Student: How does a small protein grip a surface where greasy side chains sit among charged and polar ones? That is the problem at this site on a Cyanovirin-N domain-containing protein from Bdellovibrio.

The target sequence is: MLSSILFILISSSFAQSELRCVDGSFRSTTNGIVSTTKAHYCFNSDKNQLYSKECKDLKCTTAFNDRKFFKFSELHDENSNPAFNLCRKLDGKPELLEFKVGNEWFALDRCQFKDGSFVSTSELLKFYLQKKR

The starting minibinder, 70 residues long, is: MSKADKIVEAFKADPEALLEELEERDSGDVDDDDLTPEEQGIDFLRWALKDEPGAYQSAINIAKVYVESQ

Folding the sequences together gives this model.
């Protein structure tokens, strides 16, 4: 006797891994000039996800408009970064920069929107990339 | 070790070999949308070879997204 136990719990209520939020610094290089600015941002333990406070947990509607997906070919361009192309298609400003955690700097692409909110472009790709299969 | 991690390690070990194999297929007339997610991620790793601060890590982060999109 042993029935299969079917257990569904709510998979959709998976909490994402906890983000840490700090008052820290961004660093970027434009035309050979390094600039450093103070900022508040949230990041994951692997330092490959970045959010402004309002975009934490994918809550900002400026970055995460529902129901549109892009194919690889719509983002791919031999002359530019596909993630920057996605950011621009969403009316954001893409920027390669570093954010500080402790005494270390971590690089990624940030997409910043008119309302000042921002998210790493990898998180935009996860949301907007059309899945195959 | 995930498939994405394996691809990143292969790229770190011999980036030209990995990209050359993909470029051989891609330059032939293969439609970009016919690439597998793995191939799309490898294609994005071309960006890692740009001589720009932080481009390497940015490309790695995004290539993993493509590979994991399935």
């Amino acid at each position: 006797m042993l029935s299969s136990i079917l257990f569904i719990l709510i998979s959709s209520s998976f909490a994402q891994s906890e983000l840490r939020c700090v008052d820290g610094s961004f660093r970027s290089t434009t035309n050979g000039i390094v600039s450093t600015t103070k900022a508040h941002y949230c990041f994951n333990s692997d330092k490959n996800q970045l959010y402004s406070k309002e975009c934490k947990d994918l809550k900002c509607t400026t970055a995460f408009n529902d129901r549109k997906f892009f194919k690889f070919s719509e983002l791919h361009d031999e002359n530019s970064n596909p993630a920057f192309n996605l950011c621009r298609k969403l009316d954001g400003k893409p920027e390669l920069l570093e954010f500080k955690v402790g005494n270390e700097w971590f690089a990624l692409d940030r997409c910043q929107f008119k309302d000042g909110s921002f998210v790493s472009t990898s998180e935009l790709l996860k949301f907007y990339l059309q899945k195959k299969r | 070790m995930s498939k994405a991690d394996k691809i990143v390690e292969a790229f770190k070990a011999d980036p030209e070999a990995l990209l050359e194999e993909l470029e051989e297929r891609d330059s032939g007339d293969v439609d970009d949308d016919d690439l597998t997610p793995e191939e799309q991620g490898i294609d994005f790793l071309r960006w890692a070879l740009k001589d720009e601060p932080g481009a390497y890590q940015s490309a790695i982060n995004i290539a993993k997204v493509y590979v994991e999109s399935q």

Tutor: It has to cover the greasy parts while compensating for any water it strips from polar groups. We can compare variants round by round against the baseline, the best design so far. All structures and binding effects here are computed by a model, not measured.

Student: Does asparagine in place of Ile62, in the binder's fourth helix, weaken or strengthen binding?

Tutor: It strengthens predicted binding greatly and becomes the baseline. Isoleucine rests against the target's Ala83 and Leu125. Asparagine keeps the Leu125 contact and hydrogen-bonds to target Asp109 and Thr121, while binder Asn61 and Arg46 gain hydrogen bonds too. This partly polar spot may suit a bulky, branched hydrocarbon poorly.

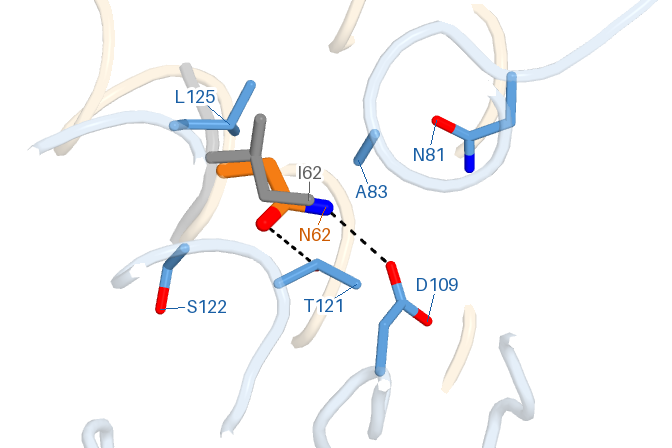
Asparagine (orange) in place of Ile62 (gray), with target residues including Asp109, Thr121 and Leu125 in blue. Each close-up shows one of several predicted models, with close polar atoms joined by dashes; the text goes by what most predictions agree on, which may be fewer bonds.

Student: Give me a call on histidine in place of Asp26, in the second helix: keep, cut, or indifferent?

Tutor: Indifferent; modelled binding is flat, so Asp26 stays. Histidine removes a negative charge near the target's Glu78 but only grazes its His76. That repulsion may cost little.

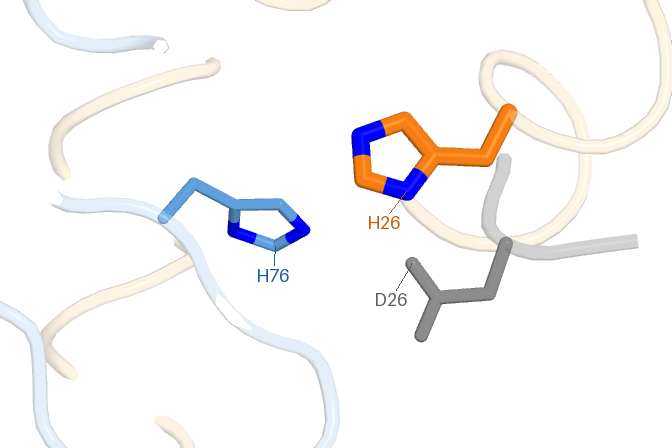
Histidine in place of Asp26 near target His76, with the old binder overlaid on the new pose.

Student: Say what asparagine in place of Ser58, in the fourth helix, does to the interaction.

Tutor: Nothing notable; the predicted interaction holds, and so does the baseline. Serine already touches target Leu108 and hydrogen-bonds to Asp109. Asparagine also reaches the target's Leu96 and Asp109 backbone, but binder Arg46 and Asn61 lose hydrogen bonds, perhaps cancelling the gain.

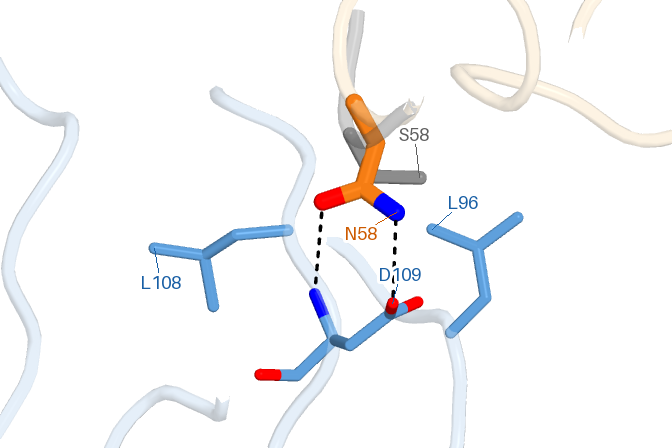
Asparagine in place of Ser58, with target Leu96, Leu108 and Asp109.

Student: What would you expect from alanine in place of Asn62?

Tutor: Expect roughly unchanged binding; Asn62 stays. Alanine gives up the hydrogen bonds to target Asp109 and Thr121 and merely brushes its surroundings. That suggests the first round's gain owes more to removing isoleucine than to adding those bonds.

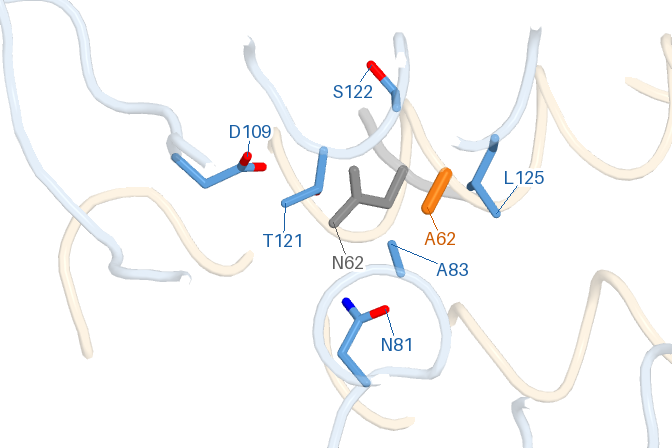
Alanine in place of Asn62, with target residues including Ala83, Asp109 and Thr121.

Student: Could alanine in place of Ser69, at the end of the fourth helix, weaken the interaction?

Tutor: Unlikely; it is predicted to strengthen it, and joins the baseline. Serine lies against target Lys126. Alanine keeps that contact, adds Gln130, and forms a backbone-to-backbone hydrogen bond with target Lys131. Its preference for helices may settle this end of the binder.

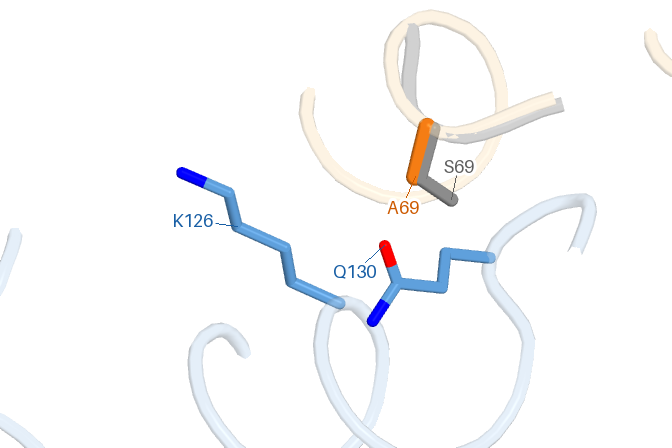
Alanine in place of Ser69, with target Lys126 and Gln130.

Student: Does methionine in place of Asp32, in a binder loop, weaken or strengthen binding?

Tutor: Neither; computed binding is steady, and the baseline stands. Both residues lie against the target's Phe72, Ser73 and His76, so a longer, greasier side chain seems to find nothing extra.

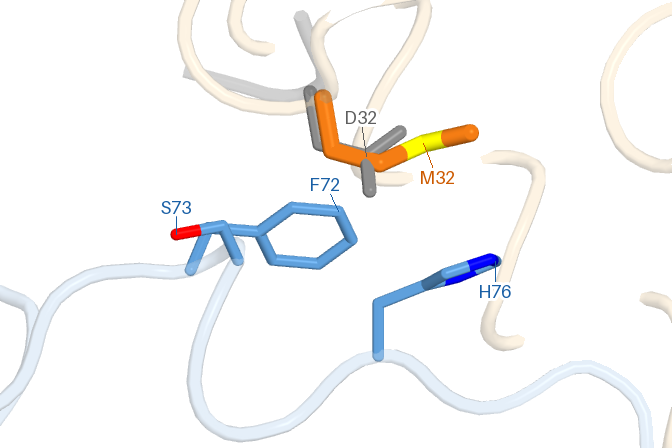
Methionine in place of Asp32, with target Phe72, Ser73 and His76.

Student: Give me a call on isoleucine in place of Gln40, in the third helix, together with aspartate in place of Asn61, in the fourth.

Tutor: Cut; predicted binding worsens. Isoleucine keeps glutamine's contact with target Phe72 and adds Lys131. Aspartate still touches target Asn48 but loses the hydrogen bonds to its backbone and to Ser122. Unlike asparagine, its side chain cannot donate a hydrogen bond, though either mutation could be responsible.

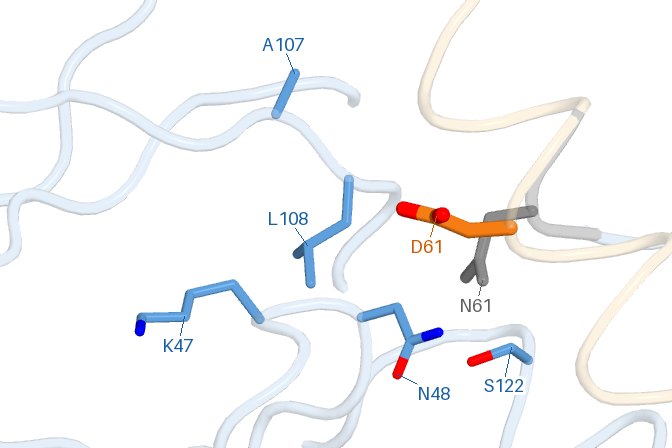
Aspartate in place of Asn61, with target residues including Lys47, Asn48 and Ser122.

Student: Say what leucine in place of Gln40 does by itself.

Tutor: It loosens the modelled interaction and is dropped. Leucine still meets target Phe72, but binder Asp32 loses its contact with that ring, and binder Asp26 and Arg46 lose hydrogen bonds. Glutamine may help position this region in a way a hydrophobic replacement cannot.

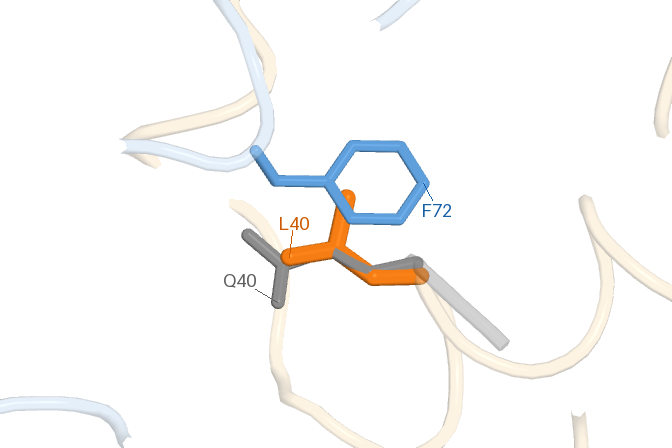
Leucine in place of Gln40, beside target Phe72.

Student: What would you expect from glutamate in place of Ala69?

Tutor: Expect weaker binding, likely, so Ala69 stays. Glutamate touches target Lys126 without forming a salt bridge, and the Gln130 contact and backbone bond to Lys131 disappear. A long, charged side chain may prevent the close approach alanine allows.

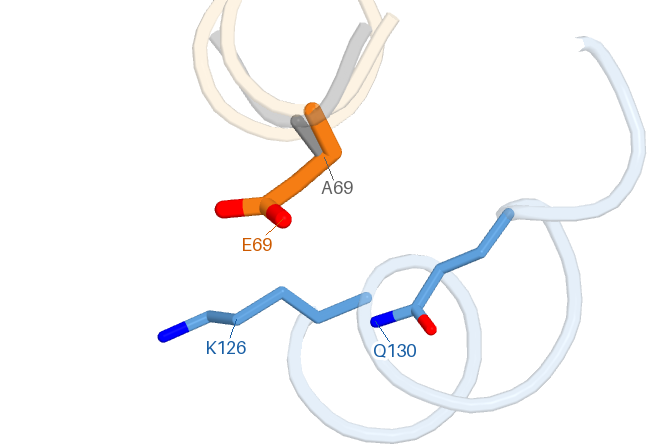
Glutamate in place of Ala69, with target Lys126 and Gln130.

Student: Could isoleucine in place of Asn62, with alanine in place of Val65 a helical turn away, weaken the interaction?

Tutor: Yes, the pair is predicted to weaken it and is set aside. Isoleucine touches target Thr121, Ser122 and Leu125 but lacks asparagine's hydrogen bonds, and neighbouring binder Asn61 loses its own. Alanine meets Ser122 as valine does. The first round points to isoleucine as the likelier cause.

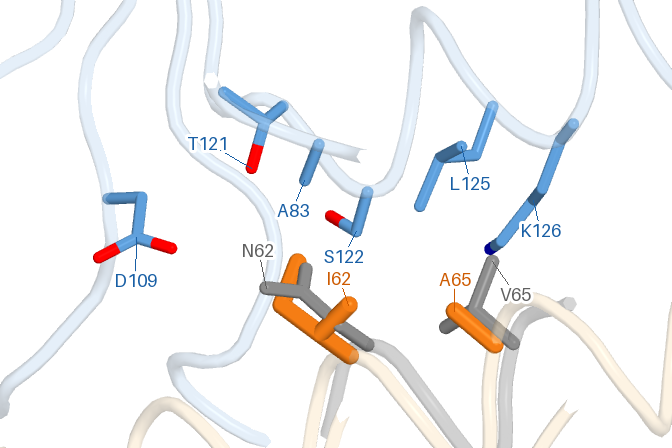
Isoleucine in place of Asn62 and alanine in place of Val65, with target residues including Thr121, Ser122 and Leu125.

Student: Does isoleucine in place of Pro53, in a loop, plus phenylalanine in place of Tyr66, in the fourth helix, weaken or strengthen binding?

Tutor: It weakens predicted binding severely, and neither is kept. In the baseline, proline rests on target Thr29, and tyrosine on Phe72 and Leu129. The variant cannot be placed reliably on the target, so contacts cannot tell us whether proline's rigidity, tyrosine's hydroxyl or both matter.

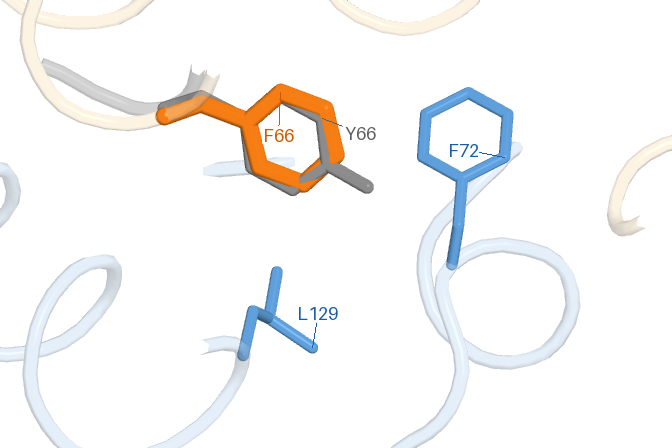
Phenylalanine in place of Tyr66, with target Phe72 and Leu129.

Student: Keep, cut, or indifferent on proline in place of Asp26?

Tutor: Cut; computed binding worsens. In this baseline aspartate hydrogen-bonds to target His76, whereas proline makes no consistent contact. Since histidine is tolerated here with little contact, proline's tendency to disrupt helices is a plausible cause.

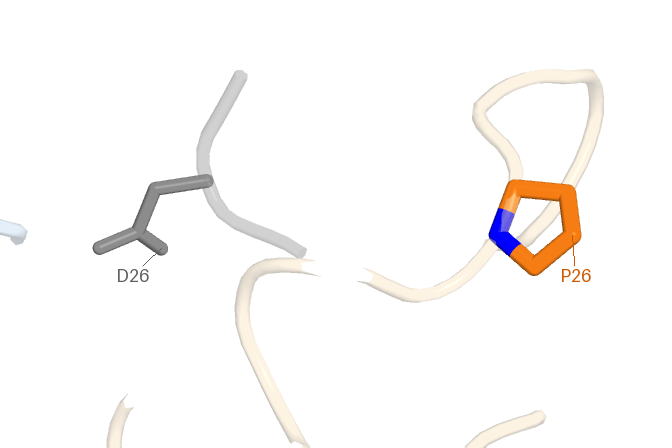
Proline in place of Asp26, with the old binder overlaid on the new pose and no target residue near enough to draw.

Student: Say what glutamate in place of Arg46, in the third helix, does to the interaction.

Tutor: It loosens the predicted interaction, so Arg46 stays. Arginine lies along target Glu78 and hydrogen-bonds to its backbone. Glutamate hardly reaches it, probably because the negative charges repel. Binder Trp47 and Ala69 also lose contacts.

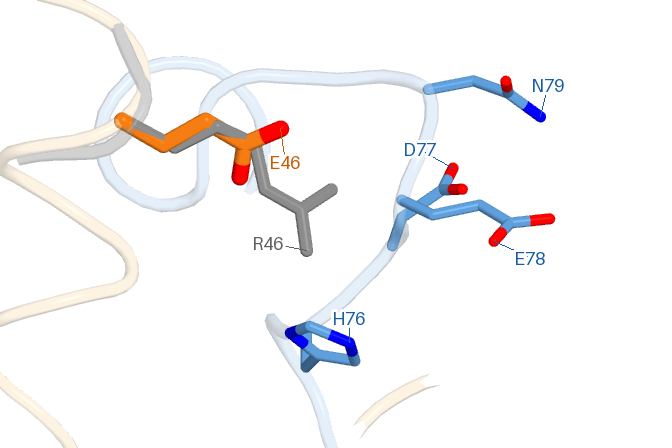
Glutamate in place of Arg46, with target His76, Asp77, Glu78 and Asn79.

Student: What would you expect from histidine in place of Asn62?

Tutor: Expect weaker binding; the baseline stands. Histidine keeps the hydrogen bond to target Thr121 but loses the one to Asp109, and binder Asn61 lets go of target Ser122. Alanine manages without either of asparagine's bonds, so the ring's bulk is the likelier problem.

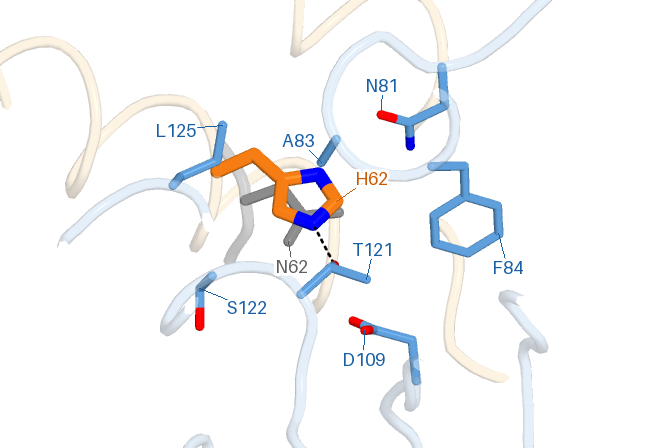
Histidine in place of Asn62, with target residues including Asp109, Thr121 and Ser122.

Student: Could phenylalanine in place of Gly54, in the loop before the fourth helix, weaken the interaction?

Tutor: Yes, it is expected to, so glycine stays. Glycine only skims target Leu96 and Ala107. Phenylalanine presses against Glu98 and Ala107, but binder Asp26 and Arg46 lose their hydrogen bonds to the target. Accommodating the ring may shift the binder or strain the loop.

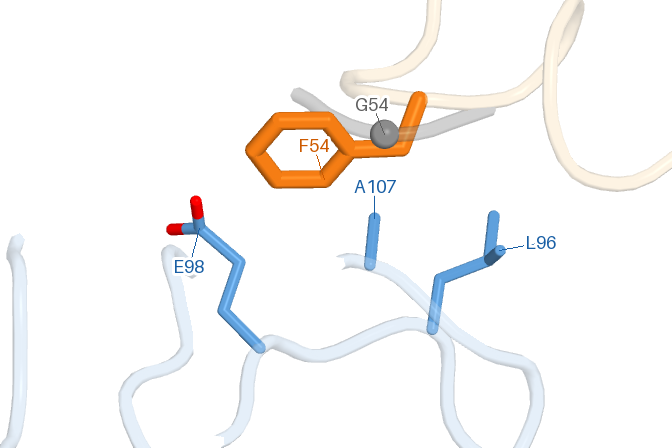
Phenylalanine in place of Gly54, with target Leu96, Glu98 and Ala107.

Student: Does arginine in place of Asp26 weaken or strengthen binding?

Tutor: Neither; predicted binding is steady, and Asp26 remains. Arginine preserves the hydrogen bond to target His76 and removes the like charge near Glu78. However, binder Ala69 and Gln70 lose contacts, which may offset any benefit.

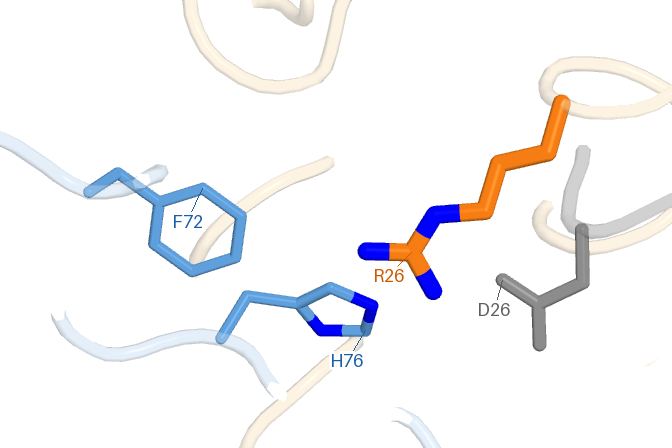
Arginine in place of Asp26 near target Phe72 and His76, with the old binder overlaid on the new pose.

Student: Give me a call on proline in place of Asp32 together with alanine in place of Val65.

Tutor: Keep both; modelled binding improves. Proline retains the contacts with target Phe72, Ser73 and His76, while alanine touches Lys126 as well as Ser122. Binder Phe44 and Asn62 now reach target Ala83, and Asn62 bonds to the Ser122 backbone, although binder Ser58 loses its bond to target Asp109. Proline may stiffen the loop and alanine may let the helix sit closer, but neither appears alone, so the credit belongs to the pair.

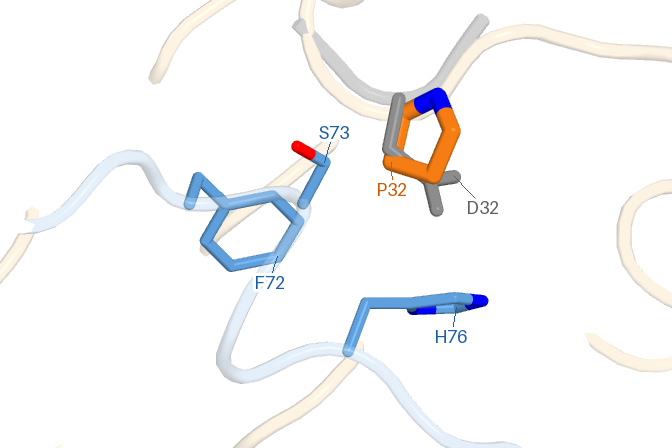
Proline in place of Asp32, with target Phe72, Ser73 and His76.

Student: Which design comes out best overall?

Tutor: That one, carrying Pro32, Asn62, Ala65 and Ala69. Its predicted binding is far better than the starting design's, and its interface is modelled with confidence.

Its sequence is: MSKADKIVEAFKADPEALLEELEERDSGDVDPDDLTPEEQGIDFLRWALKDEPGAYQSAINNAKAYVEAQ

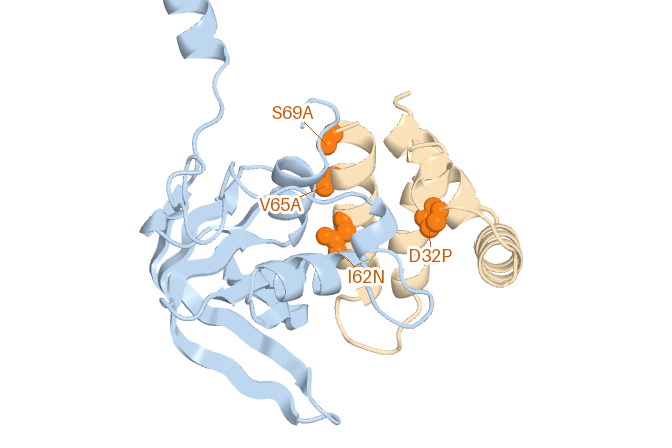
The final complex, with the target pale blue, the binder pale orange, and side chains that differ from the start as orange spheres.

Student: So what does this target want from a binder?

Tutor: The predictions favor aromatic packing bordered by polar contacts. Binder Phe44 and Tyr66 together cover the target's Phe72, Pro82, Ala83, Leu125 and Leu129, while binder Trp47 lies along target Asn79 to Pro82. Binder Asp33 pairs with target Lys71, and binder Asp43 with target His76. None of these is varied alone, so their roles are read from the structure.

The comparisons favor glutamine at binder position 40, arginine at 46 facing target Glu78 and, less certainly, asparagine at 61. Along the fourth helix they favor compact side chains: asparagine or alanine at 62, alanine at 69, and alanine at 65 when paired with proline at 32. Position 26 accepts aspartate, histidine or arginine.

They disfavor isoleucine or histidine at 62, glutamate at 46 or 69, leucine at 40, phenylalanine at 54, proline at 26, and especially isoleucine at 53 combined with phenylalanine at 66. Judge each mutation across the whole interface, because a contact gained locally can come with others lost elsewhere.